A glutamate on one strand of the target, a YchJ-like middle NTF2-like domain-containing protein from Alphaproteobacteria, is the landmark of this site: four consecutive CDR2 residues of the starting nanobody gather around it. All the structures and binding effects discussed here come from computation, and none has been measured.

Target sequence: MSASCPCQSGKDFAACCQPFLESRALPETAEQLMRSRYSAYATKQLEYLKDTLWPRYQKSFSAVDTAAYLEQTQWVGLEILSTEKGLASDAIGSVLFCAKYIAQGKFGEQRELSLFKKRKGRWYYVEPLQEGSRL

Starting nanobody: QVQLVETGGGLVQPGGSLRLSCTASGFTIDDFTMNWVRQAPGKGLEWLSSIYPYSGSKTYADSVKGRFTISRDNAKNTLYLQMNSLQPDDTAVYFCARDLFGGGSGAFAYWGQGTQVTVSS

A model of the two together, with the target as the first chain:
């Protein structure tokens, strides 16, 4: 039996985020990228988190700091609240999500409207947007 | 090695203004979300403001919106907080903080030592 995807899409991991995390396919939409990055946090895939950052920011990625953060945090849920653009034919998109975690024995939530951009056929995470922003 | 050094705190009368500076070394400030946070005596941390690296967009907590302005000077690798209309409730230690990596949120991986702001007659 296949494990459910950490991103809580309702699909098996093997049919959802795993191909992206293993570099066997590229996310086609901003939402797919967002879900795969969440799954990378949940499964501690450091290189995937680095490689999917907007290219300018990849040189500033700290594997040591990120690994320490991931060791302190258990991701326990994801809800996609809305998207704007970010389809396969678009070059820009946003995803509003709520991710739930446990850190230091306490529940927490990360609510974020995230900006994604496509460059040379690949989606990247750019930065948060102020909630309420429109593309 | 990442360092953040806050300066510019001090004693000011109610209604007064101060400008805080945070000089960063070991990284380029426009590569990361940068934040101001404060801690009043006997209270927890309060997020005040962020500036985002790609757009330069700014966000503010309701408690300081309209009175505080975050900005940065990328040539000096320095973050600023202009604080106007200060009141006694603004008394706190003020910290600048960097998110874990560009575009990450909620995880302030690096903090300065803080600078004290005291608003009193």

Numbering runs sequentially along each chain, with no antibody scheme. That glutamate is target Glu127, met by binder Tyr52, Pro53, Tyr54 and Ser55. In CDR1, Asp30 and Asp31 form salt bridges with target Arg56. In CDR3, Leu100 and Phe101 lie against a surface that includes the target's Tyr41, Leu53, Phe61 and Tyr69. Each round is compared with the working design, meaning the best one so far.

Round 1: the P53N variant is predicted to bind the target about equally well. Binder Pro53 rests against target Tyr57 and Glu127, whereas the asparagine finds no lasting partner. The nanobody also docks differently, so the tie says little about how asparagine would suit the original arrangement. The working design keeps proline.

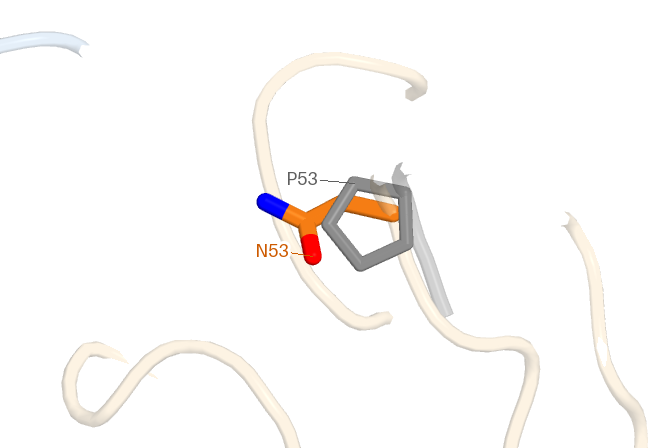
P53N, with the old binder laid onto the new pose and the old side chain gray, the new one orange; target residues, blue in close-ups, are too distant to appear here. Dashes in these pictures mark polar contacts in a single prediction; the text goes by what most predictions agree on, which may be fewer bonds.

Round 2 tries D30Y, which seems to hurt binding in the model. Binder Asp30 holds target Arg56 through a salt bridge and a backbone hydrogen bond, and tyrosine keeps neither. The nanobody shifts, its Asp31 loses its own bridge to that arginine, and framework residues Gln39 and Leu45 meet target Lys106. A bulky neutral ring is plausibly a poor partner for this positive spot. Asp30 stays.

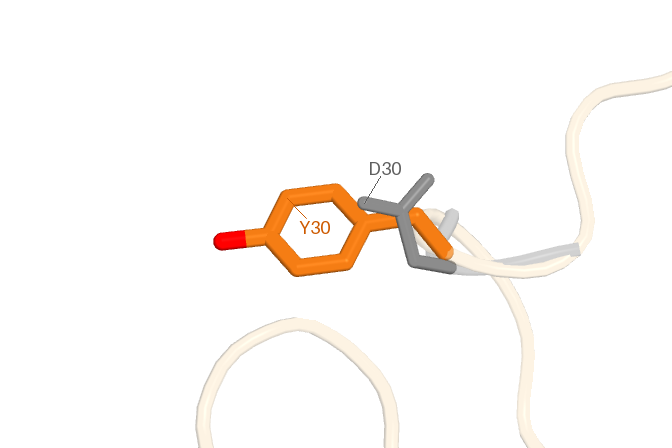
D30Y, with the old binder superimposed on the new pose and no target residue near enough to draw.

In round 3, the G102P/G106T mutant is expected to bind more avidly than the working design. Binder Gly102 only grazes the target, while Pro102 nestles against its Leu53, Tyr57, Ser60 and Phe61. Thr106 reaches target Gln110 from a position that had no regular contact. Binder Phe101 also picks up target Tyr69, although Asp30 in CDR1 gives up its salt bridge. Proline offers a nonpolar ring to a largely hydrophobic patch, and replacing two glycines may stiffen the loop, but the credit cannot be divided. Both replacements are carried forward.

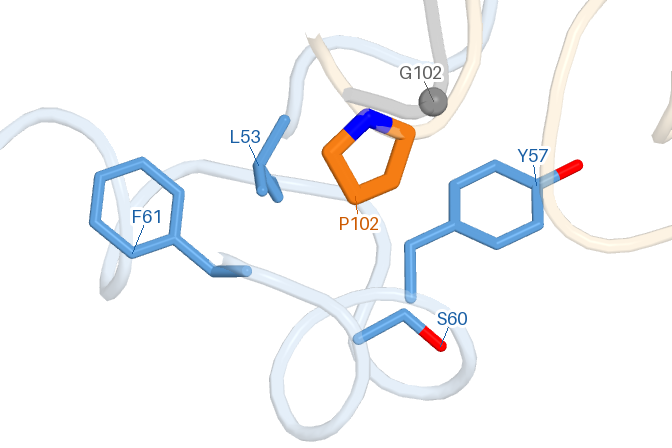
G102P among target Leu53, Tyr57, Ser60 and Phe61.

With P102D in round 4, the predicted hold on the target loosens sharply. The variant cannot be placed reliably, so there are no new contacts to inspect. A reasonable inference is that a carboxylate beside target Leu53 and Phe61 would have to shed water with little in return, while the proline's packing is lost. Pro102 remains.

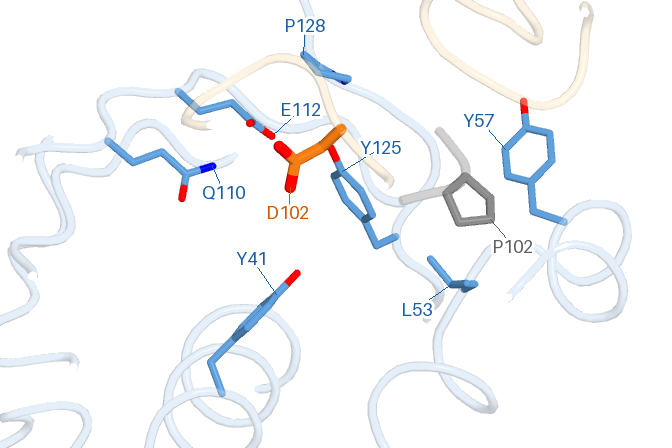
P102D laid onto the earlier design's pose, with target residues including Tyr41, Leu53, Tyr57 and Tyr125.

Round 5's replacement, Y52E, is computed to be strongly unfavorable for binding. Binder Tyr52 lies along target Glu127, Pro128 and Leu129, and with glutamate no trustworthy docking emerges. Removing a broad ring and putting a negative charge near the target's glutamate could both contribute. The tyrosine is kept.

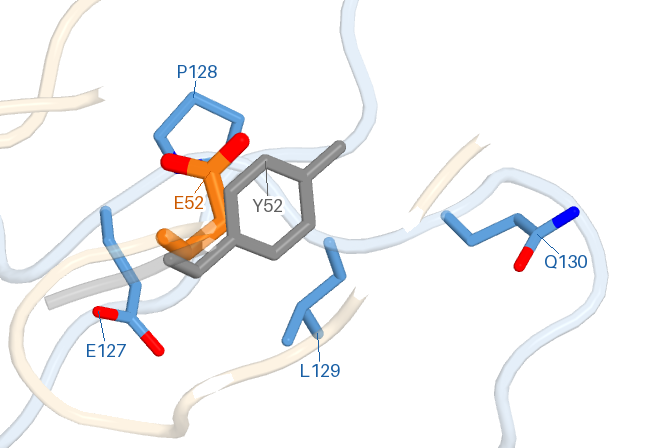
Y52E beside target Glu127, Pro128, Leu129 and Gln130.

For this binder, A107Q in round 6 is predicted to help binding. Binder Ala107 just brushes target Tyr69, the glutamine has no consistent contact, and binder Tyr52 slips off target Leu129. These contacts do not explain the gain. Gln107 joins the working design.

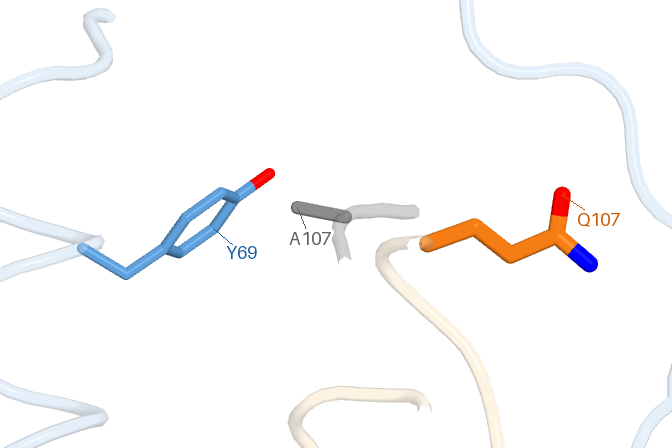
A107Q near target Tyr69.

Round 7: the L100I/G103Q variant binds the target far worse, going by the prediction. Ile100 touches target Asp65 and Tyr69 just as leucine does. Gln103 presses on target Leu53, Tyr125 and Glu127, where glycine only skimmed the surface. Meanwhile binder Pro102 loses target Leu53, and binder Asp31 loses its contact with target Tyr57 and its hydrogen bond to Ser60. The added side chain may be displacing its neighbors, though this round cannot separate the two replacements. Neither is kept.

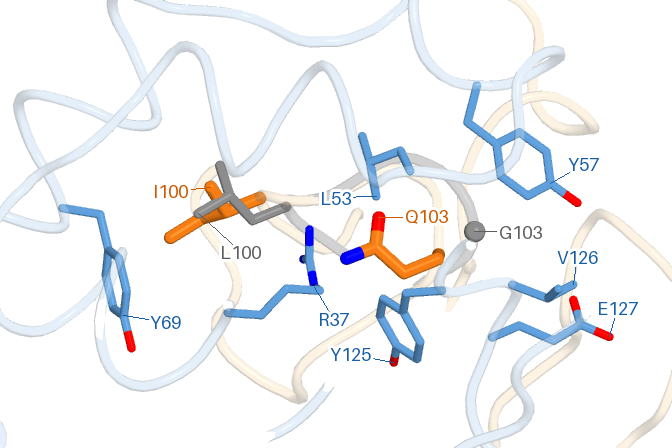
L100I/G103Q with target residues including Leu53, Tyr69, Tyr125 and Glu127.

Round 8 brings S55R/S105N, which seems to hurt modelled binding badly. Binder Ser55 makes two hydrogen bonds to target Glu127, one involving backbone. Arginine trades them for a salt bridge, but also carries its positive charge close to target Lys117. Binder Ser105 bonds to both Gln110 and Glu112 of the target, while asparagine reaches only Gln110. CDR1 also loses its hydrogen bond and salt bridge to target Arg56. Either replacement could be responsible, and both are dropped. When pairing charges, check what else sits beside the intended partner.

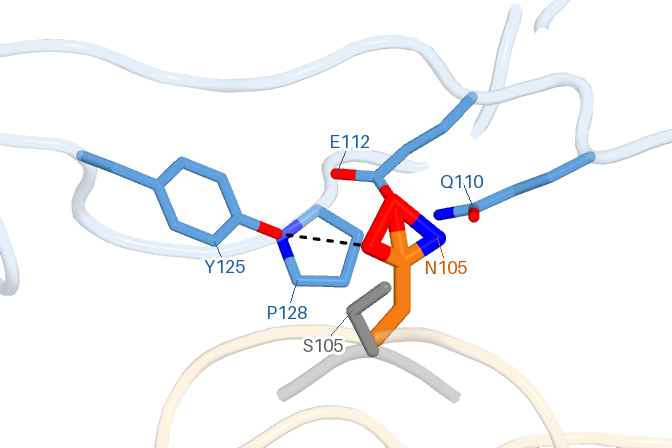
S105N with target Gln110, Glu112, Tyr125 and Pro128.

In round 9, the P102T/S105N mutant is expected to bind much less avidly than the working design. Of the proline's four target partners, Thr102 retains only Tyr57, and Asn105 holds neither of the serine's hydrogen bonds. New packing between binder Tyr110 and target Asp65 apparently does not compensate. S105N has now appeared in two poor variants, but never alone, so its share is unknown. The working design is unchanged.

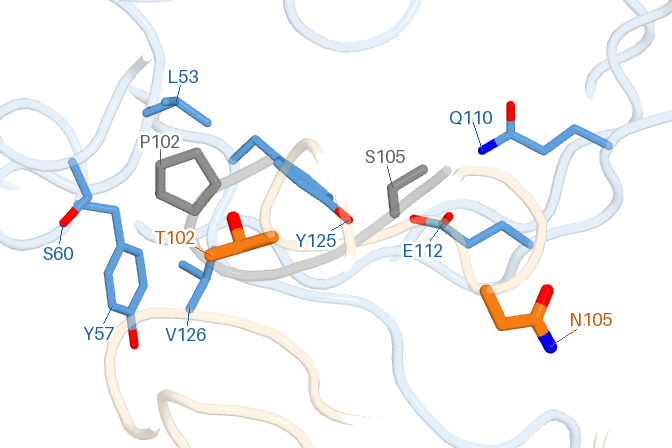
P102T/S105N with target residues including Leu53, Tyr57, Ser60, Gln110 and Glu112.

With F101I in round 10, the computed hold on the target tightens. Binder Phe101 leans on target Tyr41, Thr66 and Tyr69, while isoleucine settles against Leu53 of the target instead. Binder Tyr52 also regains target Leu129. Perhaps a smaller aliphatic group fits more comfortably alongside Pro102, which touches the same leucine, even though it has fewer partners than the ring did. Ile101 is carried forward.

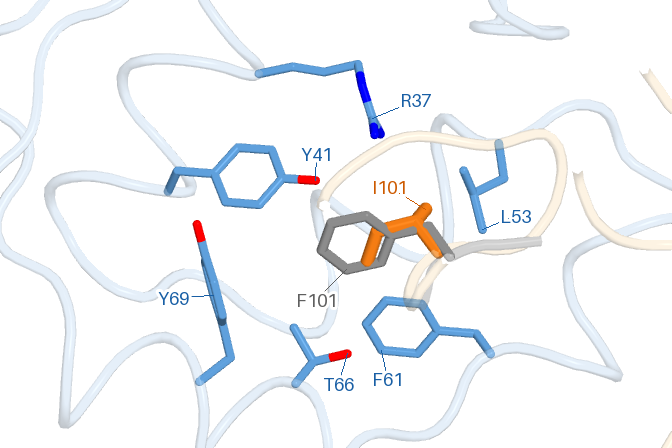
F101I among target Arg37, Tyr41, Leu53, Phe61, Thr66 and Tyr69.

Round 11's pair, Y54F/T59Y, is predicted to be very unfavorable for binding. Phe54 preserves the tyrosine's packing on target Trp54, Lys117, Val126 and Glu127, along with the backbone hydrogen bonds, but without a hydroxyl it loses the bond to Lys117. Tyr59 still touches target Gln130 and adds a hydrogen bond to its backbone, while binder Pro53 loses target Glu127. The missing hydroxyl is a natural suspect, although the extra bulk at position 59 cannot be ruled out. Neither replacement is adopted.

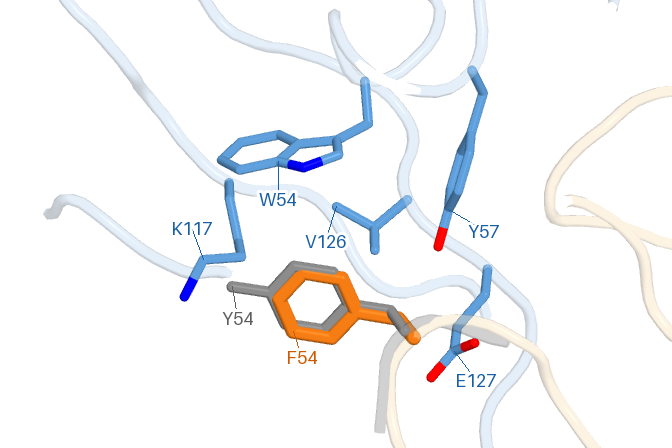
Y54F with target Trp54, Tyr57, Lys117, Val126 and Glu127.

In round 12, P53A greatly hinders binding in the model. Alanine makes a backbone hydrogen bond to target Glu127 but gives up the proline's packing on that residue and on target Tyr57. That packing may matter in the present arrangement. Since asparagine was tolerated in the starting design, with a different docking, proline cannot be called a universal requirement. Here it stays.

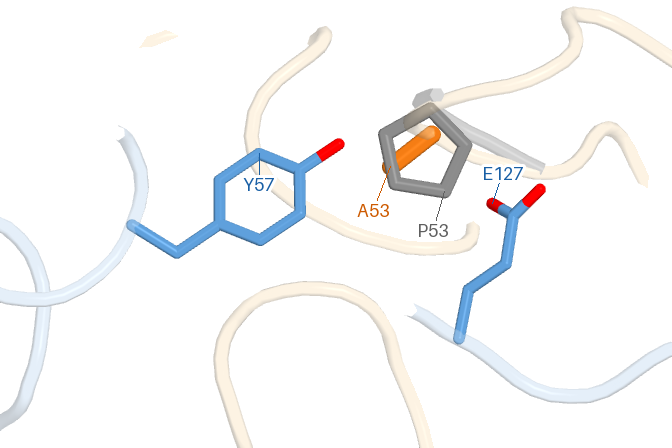
P53A next to target Tyr57 and Glu127.

Round 13: the D30V variant probably binds the target worse, according to the calculation. Valine keeps the backbone hydrogen bond to target Arg56, so the contacts offer no clear cause. As both valine and tyrosine fall short of aspartate, its negative charge may help near the arginine even without a direct salt bridge. Asp30 is retained.

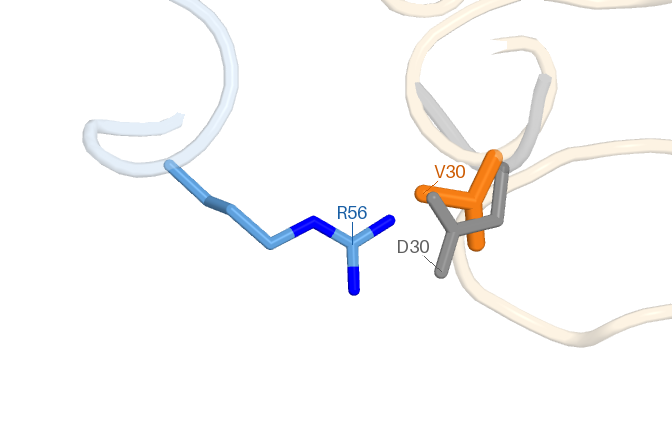
D30V beside target Arg56.

Round 14 tests L100I alone, and it seems to hurt predicted binding. Both isomers touch target Asp65 and Tyr69. Binder Arg98 gains a salt bridge to that aspartate and binder Ile101 reaches target Tyr41, but binder Gly104 loses its backbone hydrogen bond to target Tyr125. Branching closer to the backbone may nudge the loop out of position. The drop is smaller than in round 7, hinting that G103Q added harm there, though position 101 has changed in between. Leu100 stays.

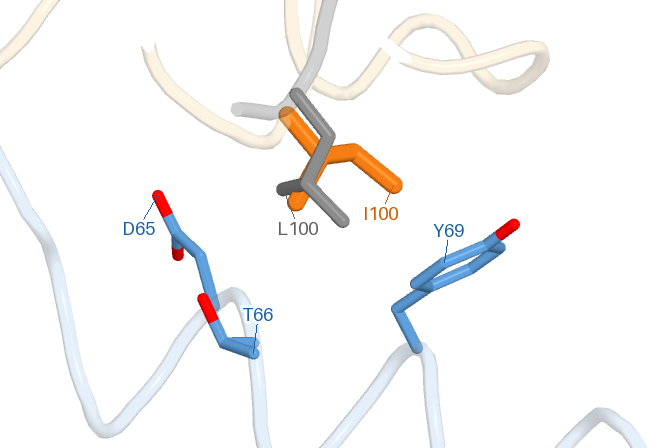
L100I against target Asp65, Thr66 and Tyr69.

In round 15, the G104Y mutant is expected to bind far less avidly than the working design. The tyrosine contacts target Tyr41, Gln110 and Tyr125, and hydrogen-bonds to that glutamine. However, the backbone bond to Tyr125 passes from binder position 104 to Gly103, and the binder's Pro53 and Pro102 lose target Glu127 and Leu53, respectively. The ring seems to make room for itself at the expense of the existing fit. Glycine is kept.

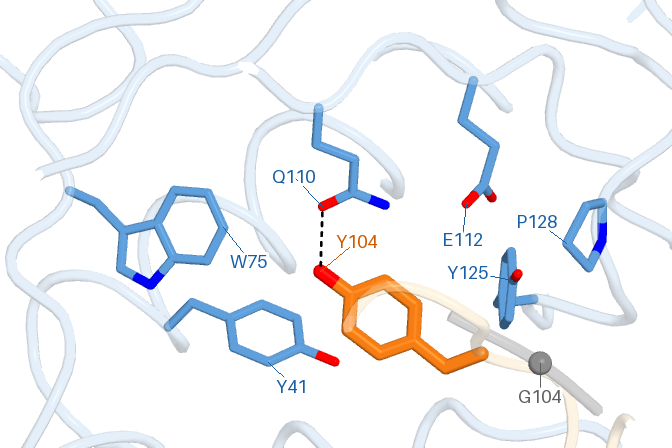
G104Y among target Tyr41, Trp75, Gln110, Glu112, Tyr125 and Pro128.

With T33M in round 16, the modelled hold on the target loosens. Binder Thr33 scarcely reaches target Pro128, whereas methionine rests against it. Binder Tyr52 and Ile101 gain contacts with target Gln130 and Tyr41, respectively, but the backbone bond from binder Gly104 to target Tyr125 disappears again, which may outweigh the extra packing. Threonine remains.

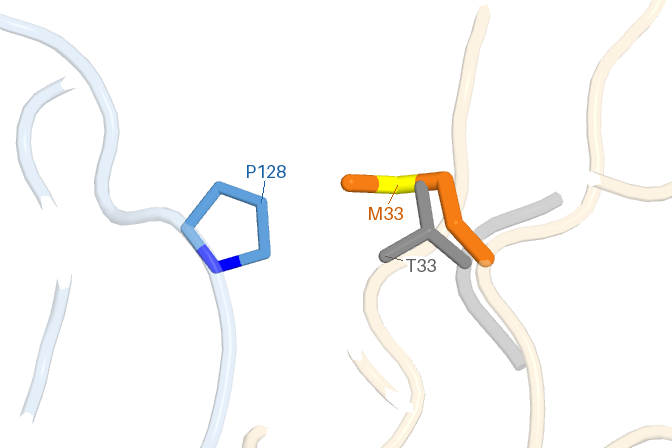
T33M beside target Pro128.

The best design overall is the one from round 10. It carries F101I/G102P/G106T/A107Q, has a confidently modelled interface, and is predicted to bind far better than the start.

Final sequence: QVQLVETGGGLVQPGGSLRLSCTASGFTIDDFTMNWVRQAPGKGLEWLSSIYPYSGSKTYADSVKGRFTISRDNAKNTLYLQMNSLQPDDTAVYFCARDLIPGGSTQFAYWGQGTQVTVSS

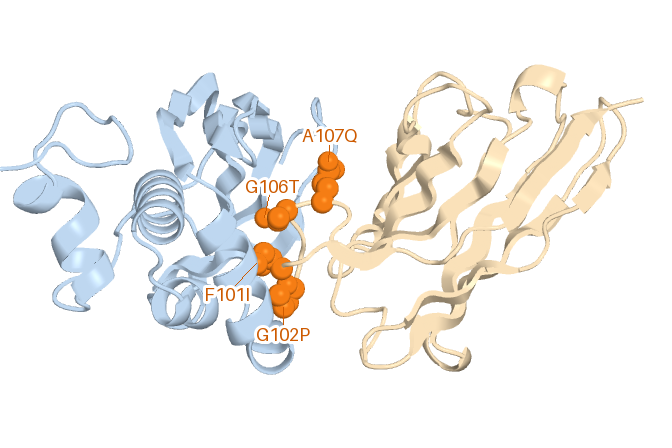
The whole final complex, with the target pale blue, the binder pale orange and the side chains that differ from the start as orange spheres.

For this target, the predictions favor a binder whose CDR2 surrounds the target's Glu127 with uncharged residues: an aromatic ring at 52, proline at 53 in this docking, and a small hydrogen-bonding serine at 55, with Tyr54 bonding to target Lys117. The evidence for 54 and 55 comes only from paired replacements. In CDR1 they favor aspartate at 30, with Asp31 supplying the salt bridge to target Arg56.

In CDR3 they favor leucine at 100 against target Asp65 and Tyr69, and compact nonpolar residues, Ile101 and Pro102, around target Leu53. Glycines at 103 and 104 appear to let the backbone approach target Tyr125, while Ser105 bonds to target Gln110 and Glu112. Binder Thr106 and Gln107 belong to the favored combination, though their roles are less clear. The predictions argue against acidic residues at binder positions 52 and 102, against bulk at 104 and probably 103, and against extra contacts that come at the cost of the backbone hydrogen bonds and close packing already in place.